Designing a minibinder against a Hymenobacter DUF2314 protein

How can a small helical protein cover a surface where charged side chains lie among oily ones? That is the problem posed by this site on a DUF2314 domain-containing protein from Hymenobacter. Burying nonpolar groups is generally favorable, but burying a charge costs it the surrounding water. All structures and changes in binding described here are computed, not measured.

Target sequence: MLLLLPIGCGPTDPPLTQAPPAEAVAPAPAATPARAVRPVFDVPALARLNIDQLRTALGPVAGPDTEPTAAERKEGIVEWAKQFKHDTTTLRVSYDVNTRQVIDFFITSAHGRATNYGPWLQLAHISPQDPRWSIEPFAMPGRPGVYLGVRVAPK

Starting binder, 63 residues in three helices: MFELFSLFSSKGLIKIIIKVLEIIIQKIFDTGDDDDDVFEQVYNLYEMLYRRVERKERKKEDQ

Modelled complex:
Amino acid sequence: MLLLLPIGCGPTDPPLTQAPPAEAVAPAPAATPARAVRPVFDVPALARLNIDQLRTALGPVAGPDTEPTAAERKEGIVEWAKQFKHDTTTLRVSYDVNTRQVIDFFITSAHGRATNYGPWLQLAHISPQDPRWSIEPFAMPGRPGVYLGVRVAPK
Amino acid sequence: MFELFSLFSSKGLIKIIIKVLEIIIQKIFDTGDDDDDVFEQVYNLYEMLYRRVERKERKKEDQ
């Protein structure tokens, strides 16, 4: 049996009638919170920050807050990561040790696995159609259609 | 535990740990208990180590 809806278009987007004419409006509390899926992490905004700013913005690291040791740096370690947990969502941020710039993000949750990684992208505030993001689902060992999380990187 | 990972700088030892984690992950999945916070931590550790090996192998092949 063929499904009749091959395109994932929302069947009823209630049209928000924007009163102002496409101008930078002074946003008196005109946010439309009723339709927002509540992202836990605003990853596009966080990607503009270096890891030190990002840690300040997100609060305490989940688990140990480490940096490479002098020995690890001598071995050529140039990439590190910090983890943050808000609600049941975990965000691991990979960054360049020397420049402190963010490289990518890995999103997962307490549910731990899914056949659809789209909800993780919603929790990270990333559209799956956004061409500015490289999206790489991470499969469970032995089960290629089951995902443990999703890695996203700005292109 | 974290100090132990610092001592495990060998690529071979990391690969062994990855294989152990793969077995643990598949076993937990087969039992159907997938809401455990410990399970999430295992997933995150597995992906982190997997990525570390993947990057090292990629650098060795690229001149």

The starting binder lays helix 2 against the target loop around Pro141 and helix 3 across the target's strands. It is the first running best. Every swap is in the binder, and each trial is built on the running best and compared with it.

1. Evaluate p.Glu3Gln, p.Glu22Ala, p.Asp36Pro and p.Glu47Tyr together: better binder, worse binder, or equivalent? Result: a better predicted binder, and the new running best. In helix 3, Tyr47 trades the glutamate's salt bridges to target Arg92 and Arg151 for packing against Arg92, while still meeting Phe106 and Phe138. A ring plausibly suits these aromatic neighbors better than a carboxylate. Ala22 keeps the contact with target Pro141, and Gln3 and Pro36 graze target Glu72 and Ala110, respectively. No single swap can be credited.

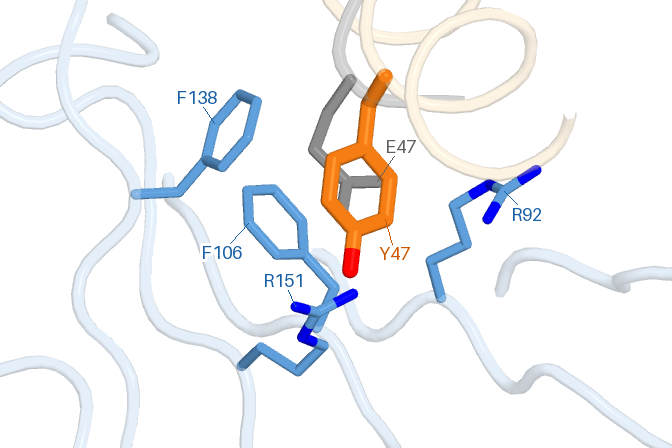
The p.Glu47Tyr swap beside target Arg92, Phe106, Phe138 and Arg151, with the old side chain gray, the new one orange and target residues blue. Each close-up shows one of several predicted models, with close polar atoms joined by dashes; some don't hold up in repeat predictions, and the text doesn't count them.

2. Can p.Asp34Trp with p.Met48Tyr be regarded as beneficial for engaging the target? Result: no, the pair is predicted to be detrimental and is dropped. Loop residue Asp34 forms a salt bridge with target Arg113, whereas tryptophan only rests against it. Position 48 remains marginal to the interface. The lost charge pair may be responsible, though binder Ile25 and Tyr46 also lose nonpolar contacts.

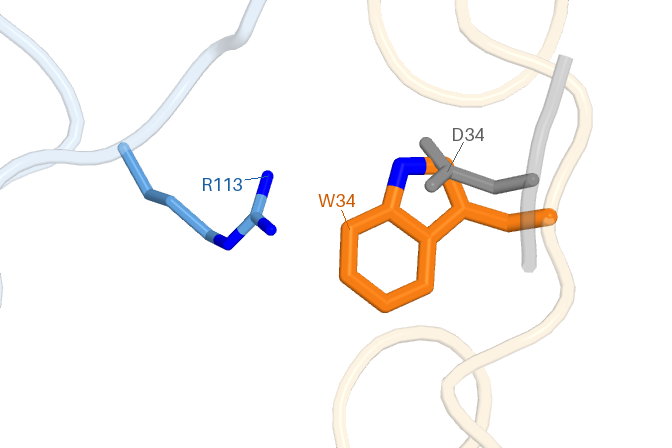
The p.Asp34Trp swap beside target Arg113.

3. How should the variant with p.Phe29Tyr and p.Phe39Leu rank against the running best? Result: above it in predicted binding, so both swaps are kept. In helix 2, Tyr29 retains phenylalanine's target neighbors, Arg113, Met140, Arg143 and Val146, and its hydroxyl may suit that partly polar setting. Leu39 gives up most of the old ring's contacts and just brushes target Arg113, which gains a hydrogen bond from binder Tyr43. These contacts do not clearly explain the gain.

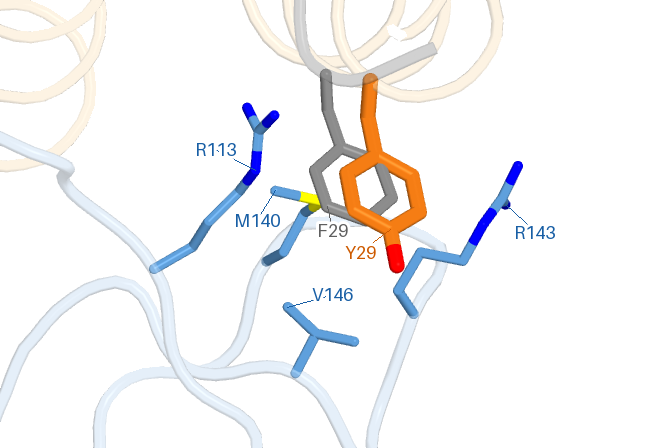
The p.Phe29Tyr swap among target Arg113, Met140, Arg143 and Val146.

4. Is the combination of p.Leu7Phe, p.Tyr43Ile and p.Asn44Leu deleterious to binding? Result: no, it is predicted to be advantageous and becomes the running best. Asn44 only skims target Gln83, but Leu44 settles against Gln83, Thr90, Phe106 and Thr108, probably burying more of the strand surface. Ile43 loses the hydrogen bond to target Arg113 while staying against Gly112 and Leu148. Phe7 has no lasting contact in this model. The binder also repositions, so the gain belongs to the set.

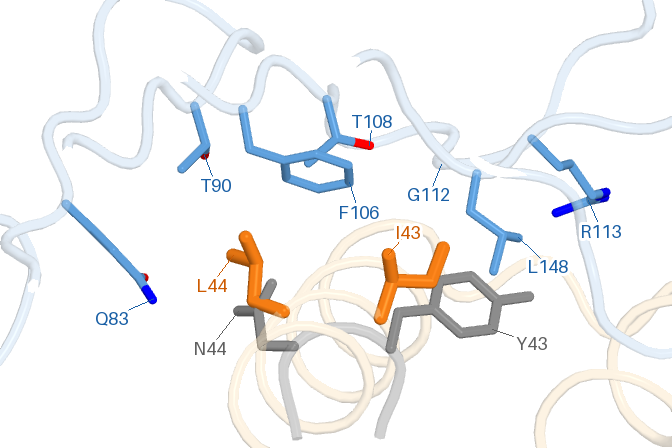
The p.Tyr43Ile and p.Asn44Leu swaps with target Gln83, Thr90, Phe106, Thr108, Gly112, Arg113 and Leu148.

5. Would ordering p.Asp37Leu, p.Tyr47Met and p.Tyr50Glu together give me a better binder than I have now? Result: no, a far worse one is predicted, and the running best stands. Leu37 cannot keep aspartate's salt bridge to target Lys85. Met47 still reaches target Phe106 and Phe138 but loses the tyrosine's packing with Arg92 and its hydrogen bond to Arg151. Glu50 largely lets go of target Phe138. Any of these helix 3 losses could contribute.

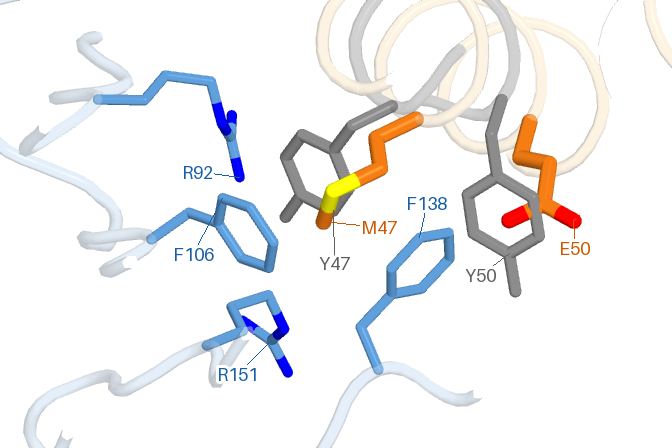
The p.Tyr47Met and p.Tyr50Glu swaps with target Arg92, Phe106, Phe138 and Arg151.

6. Does p.Leu39Phe with p.Arg55Lys improve complementarity with the target? Result: no, predicted binding is about unchanged, and neither swap is kept. Phe39 extends from target Arg113 to His111 and Gly112 without evident benefit. Lys55 preserves the salt bridge to target Glu79, so either positive side chain seems adequate there.

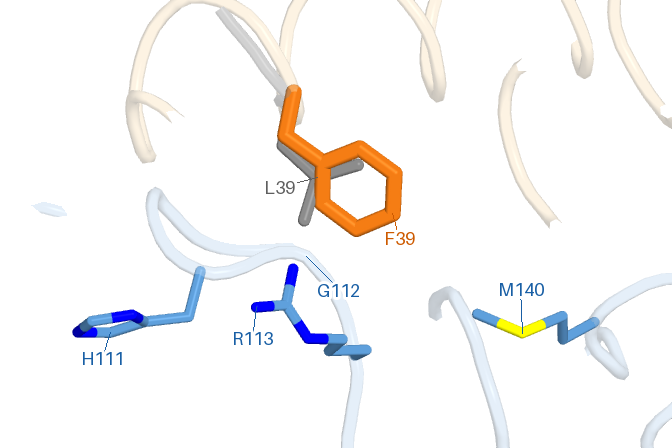
The p.Leu39Phe swap beside target His111, Gly112, Arg113 and Met140.

7. Evaluate p.Asp30His with p.Lys59Arg: better binder, worse binder, or equivalent? Result: about equivalent in the prediction, so the running best stays. His30 reduces a salt bridge with target Arg143 to a glancing contact, and Arg59 loses a faint touch on target Gly76. The bridge appears dispensable, perhaps because water competes well for both charges.

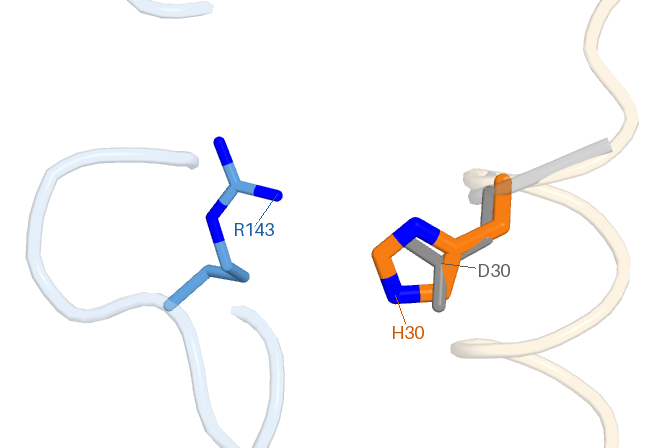
The p.Asp30His swap beside target Arg143.

8. Can p.Tyr47Leu with p.Arg58Gln be regarded as beneficial? Result: no, the pair is predicted to be strongly detrimental and is discarded. Position 58 has no lasting target contact before or after, which points to position 47. Leucine still meets target Arg92, Phe106 and Phe138, but lacks both the flat ring and the hydroxyl that bonds to Arg151. Together with the methionine variant, this suggests that nonpolar bulk alone cannot replace tyrosine.

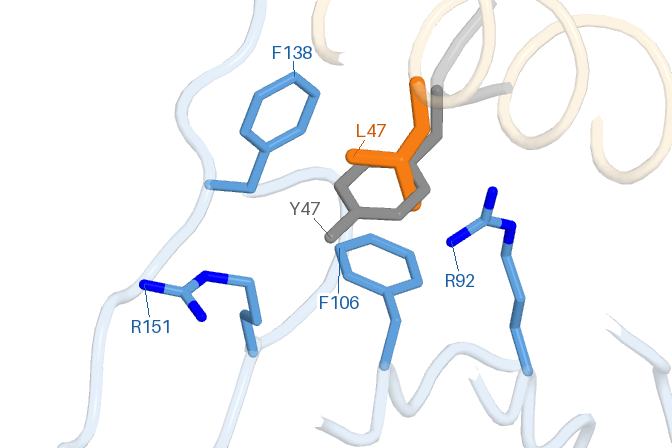
The p.Tyr47Leu swap among target Arg92, Phe106, Phe138 and Arg151.

9. How should the variant with p.Met1Asn and p.Phe8Arg rank against the running best? Result: above it in predicted binding, and it takes over. Neither old residue holds the target. Now Asn1 lies against target Thr66 and Trp80, while Arg8 forms a salt bridge with target Glu75. Binder Gln3 also settles against target Trp80 and Ala81, hydrogen-bonding to the latter's backbone. The pair seems to recruit helix 1 to the interface, though the two contributions cannot be separated.

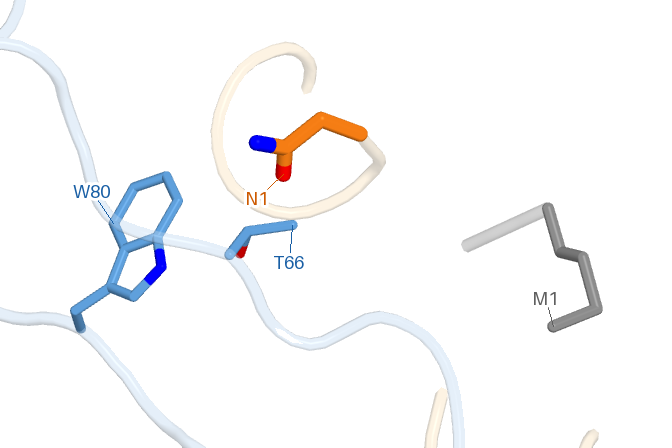
The p.Met1Asn swap beside target Thr66 and Trp80, with the old binder laid onto the new pose.

10. Is p.Phe7Pro with p.Arg51Lys deleterious to binding? Result: yes, it is predicted to be deleterious and is not kept. In the running best, Phe7 now covers target Glu75, Gly76 and Ile77. Proline meets Glu72 and Ile77 instead and, lacking a backbone NH, may distort helix 1. Lys51 loses arginine's salt bridges to target Glu79 and Asp104 and its hydrogen bond to Ser94, while binder Glu54 parts from target Arg151. This trial alone cannot apportion the loss.

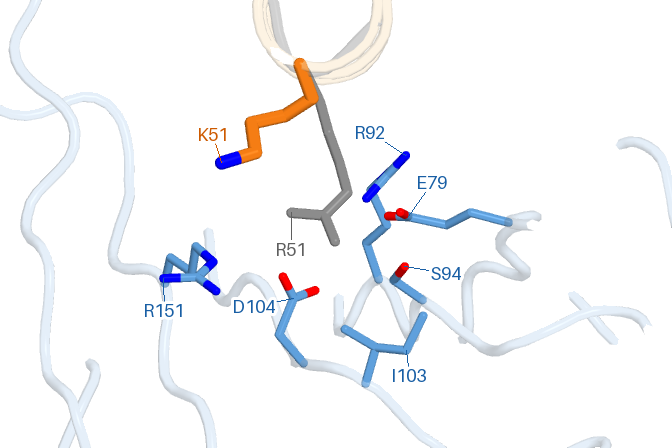
The p.Arg51Lys swap among target Glu79, Arg92, Ser94, Ile103, Asp104 and Arg151.

11. Would ordering p.Leu45Lys with p.Arg51Lys give me a better binder? Result: no, a roughly equivalent one is predicted, and the running best remains. Position 45 stays off the target. Lys51 again gives up arginine's partners, this time pairing with target Glu136. Arginine's bridges may be partly offset by repulsion from nearby target Arg92 and Arg151. Since lysine is tolerated here, Pro7 is the likelier culprit in trial 10.

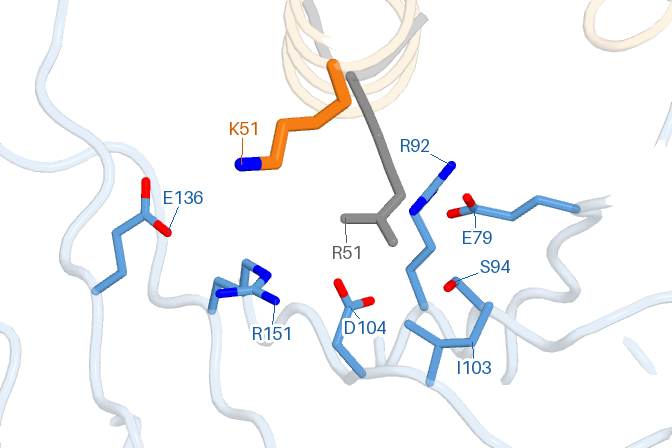
The p.Arg51Lys swap with target Glu79, Arg92, Ser94, Ile103, Asp104, Glu136 and Arg151.

12. Does the set p.Gln3Leu, p.Val20Ser, p.Pro36Val and p.Arg51Trp improve complementarity? Result: no, predicted binding worsens sharply, and the set is dropped. Leu3 loses glutamine's hold on target Trp80 and Ala81, and binder Arg8 loses its bridge to target Glu75, suggesting that helix 1 loosens. Val36 keeps target Ala110 but not His111. Trp51 leans on target Arg151, bringing uncharged bulk into a charged cluster. Ser20 is off the interface but could weaken the fold. No one swap is isolated.

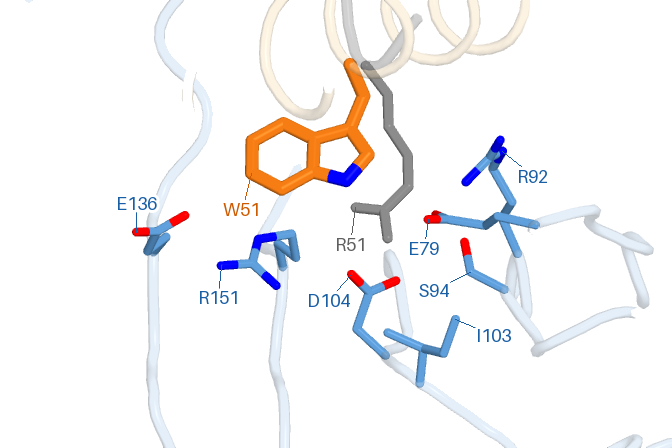
The p.Arg51Trp swap with target Glu79, Arg92, Ser94, Ile103, Asp104, Glu136 and Arg151.

13. Evaluate p.Tyr50Lys with p.Arg51Lys: better binder, worse binder, or equivalent? Result: predicted to be about equivalent, so neither is carried forward. Lys50 rests on target Phe138 as tyrosine does, presumably through its long hydrocarbon stem. Lys51 forms no salt bridge this time, further evidence that arginine's bridges are not essential.

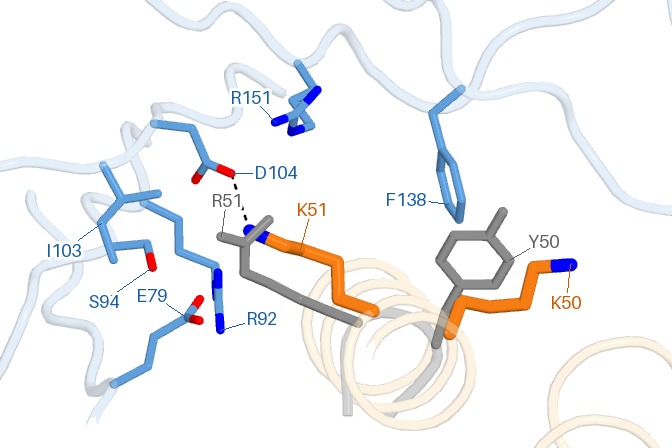
The p.Tyr50Lys and p.Arg51Lys swaps with target Glu79, Arg92, Ser94, Ile103, Asp104, Phe138 and Arg151.

14. Can p.Leu4Ile with p.Tyr50Lys be regarded as beneficial? Result: no, the pair is predicted to be inconsequential and is left out. In helix 1, Ile4 keeps leucine's contact with target Glu72 and adds Trp80, to no apparent advantage. Lys50 again lies against target Phe138, so this position seems not to need a ring.

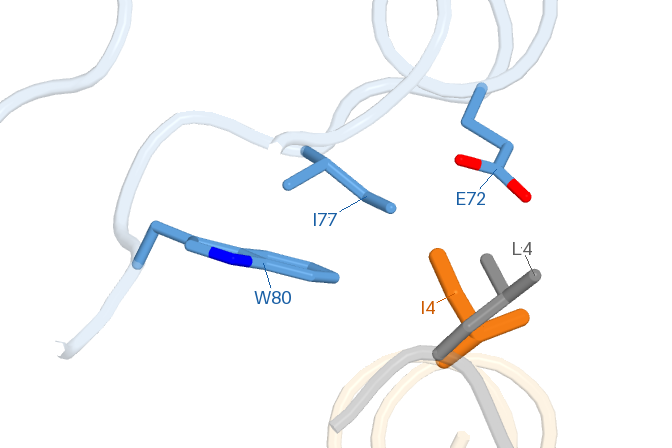
The p.Leu4Ile swap beside target Glu72, Ile77 and Trp80.

15. How should the variant with p.Leu39Phe and p.Glu54Lys rank against the running best? Result: about level in predicted binding, so it is not adopted. Phe39 again adds target His111 and Gly112, while Lys54 abandons glutamate's salt bridge to target Arg151. Neither appears decisive. The repeated tolerance of Phe39 hints that Tyr29 mattered more in trial 3, although the surrounding binder has since changed.

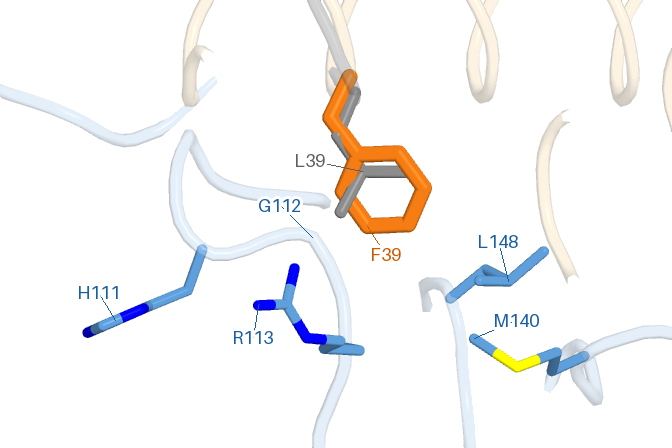
The p.Leu39Phe swap with target His111, Gly112, Arg113, Met140 and Leu148.

16. Is the combination of p.Phe7Leu, p.Ile18Val, p.Asp30Glu and p.Glu40Met deleterious? Result: yes, severely so in the prediction, and the running best stands. Met40 still lies along the target but loses glutamate's salt bridge to Lys85 and hydrogen bond to Thr90, possibly leaving those polar groups covered without a partner. Leu7 moves off target Glu75 and Gly76 toward Glu72 and Trp80. Glu30 loses the bridge to target Arg143, a loss tolerated in trial 7, and Val18 makes no contact. Positions 40 and 7 are thus the main suspects.

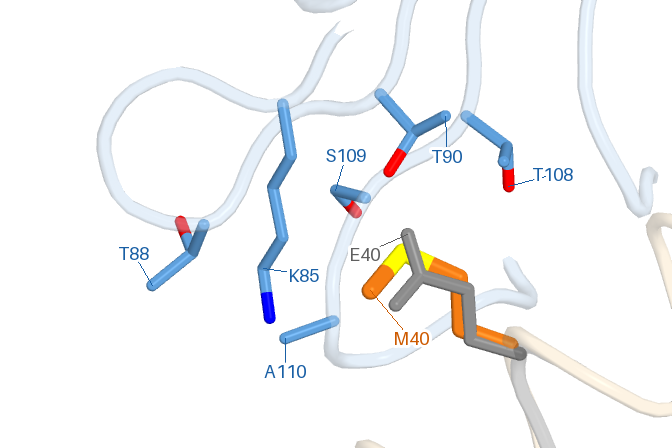
The p.Glu40Met swap among target Lys85, Thr88, Thr90, Thr108, Ser109 and Ala110.

The overall best is the design from trial 9, which carries the swaps of trials 1, 3, 4 and 9. It is predicted to bind far better than the start, with a confidently modelled interface.

Final binder: NFQLFSFRSSKGLIKIIIKVLAIIIQKIYDTGDDDPDVLEQVILLYYMLYRRVERKERKKEDQ

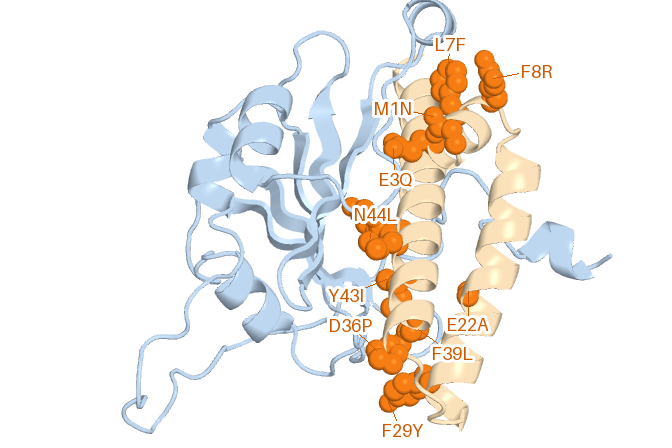
The whole final complex, with the target pale blue, the binder pale orange and side chains that differ from the start shown as orange spheres.

What does this target want from a binder? The predictions favor a nonpolar center on helix 3, most clearly tyrosine at 47 against target Arg92, Phe106 and Phe138, with aliphatic Ile43 and Leu44 beside it. They favor Tyr29 against the Met140 loop, and helix 1 engaged through Asn1, Gln3, Phe7 and Arg8. Acidic residues also seem worth keeping at 34, facing target Arg113, and at 37 and 40, facing target Lys85. These preferences are inferred from grouped swaps.

The predictions leave latitude at binder positions 4, 30, 39 and 54, and accept lysine at 50, 51 and 55. They disfavor variants that put an aliphatic residue at 47, replace Phe7 or Gln3, place tryptophan at 51, or exchange the acids facing Arg113 and Lys85 for nonpolar side chains.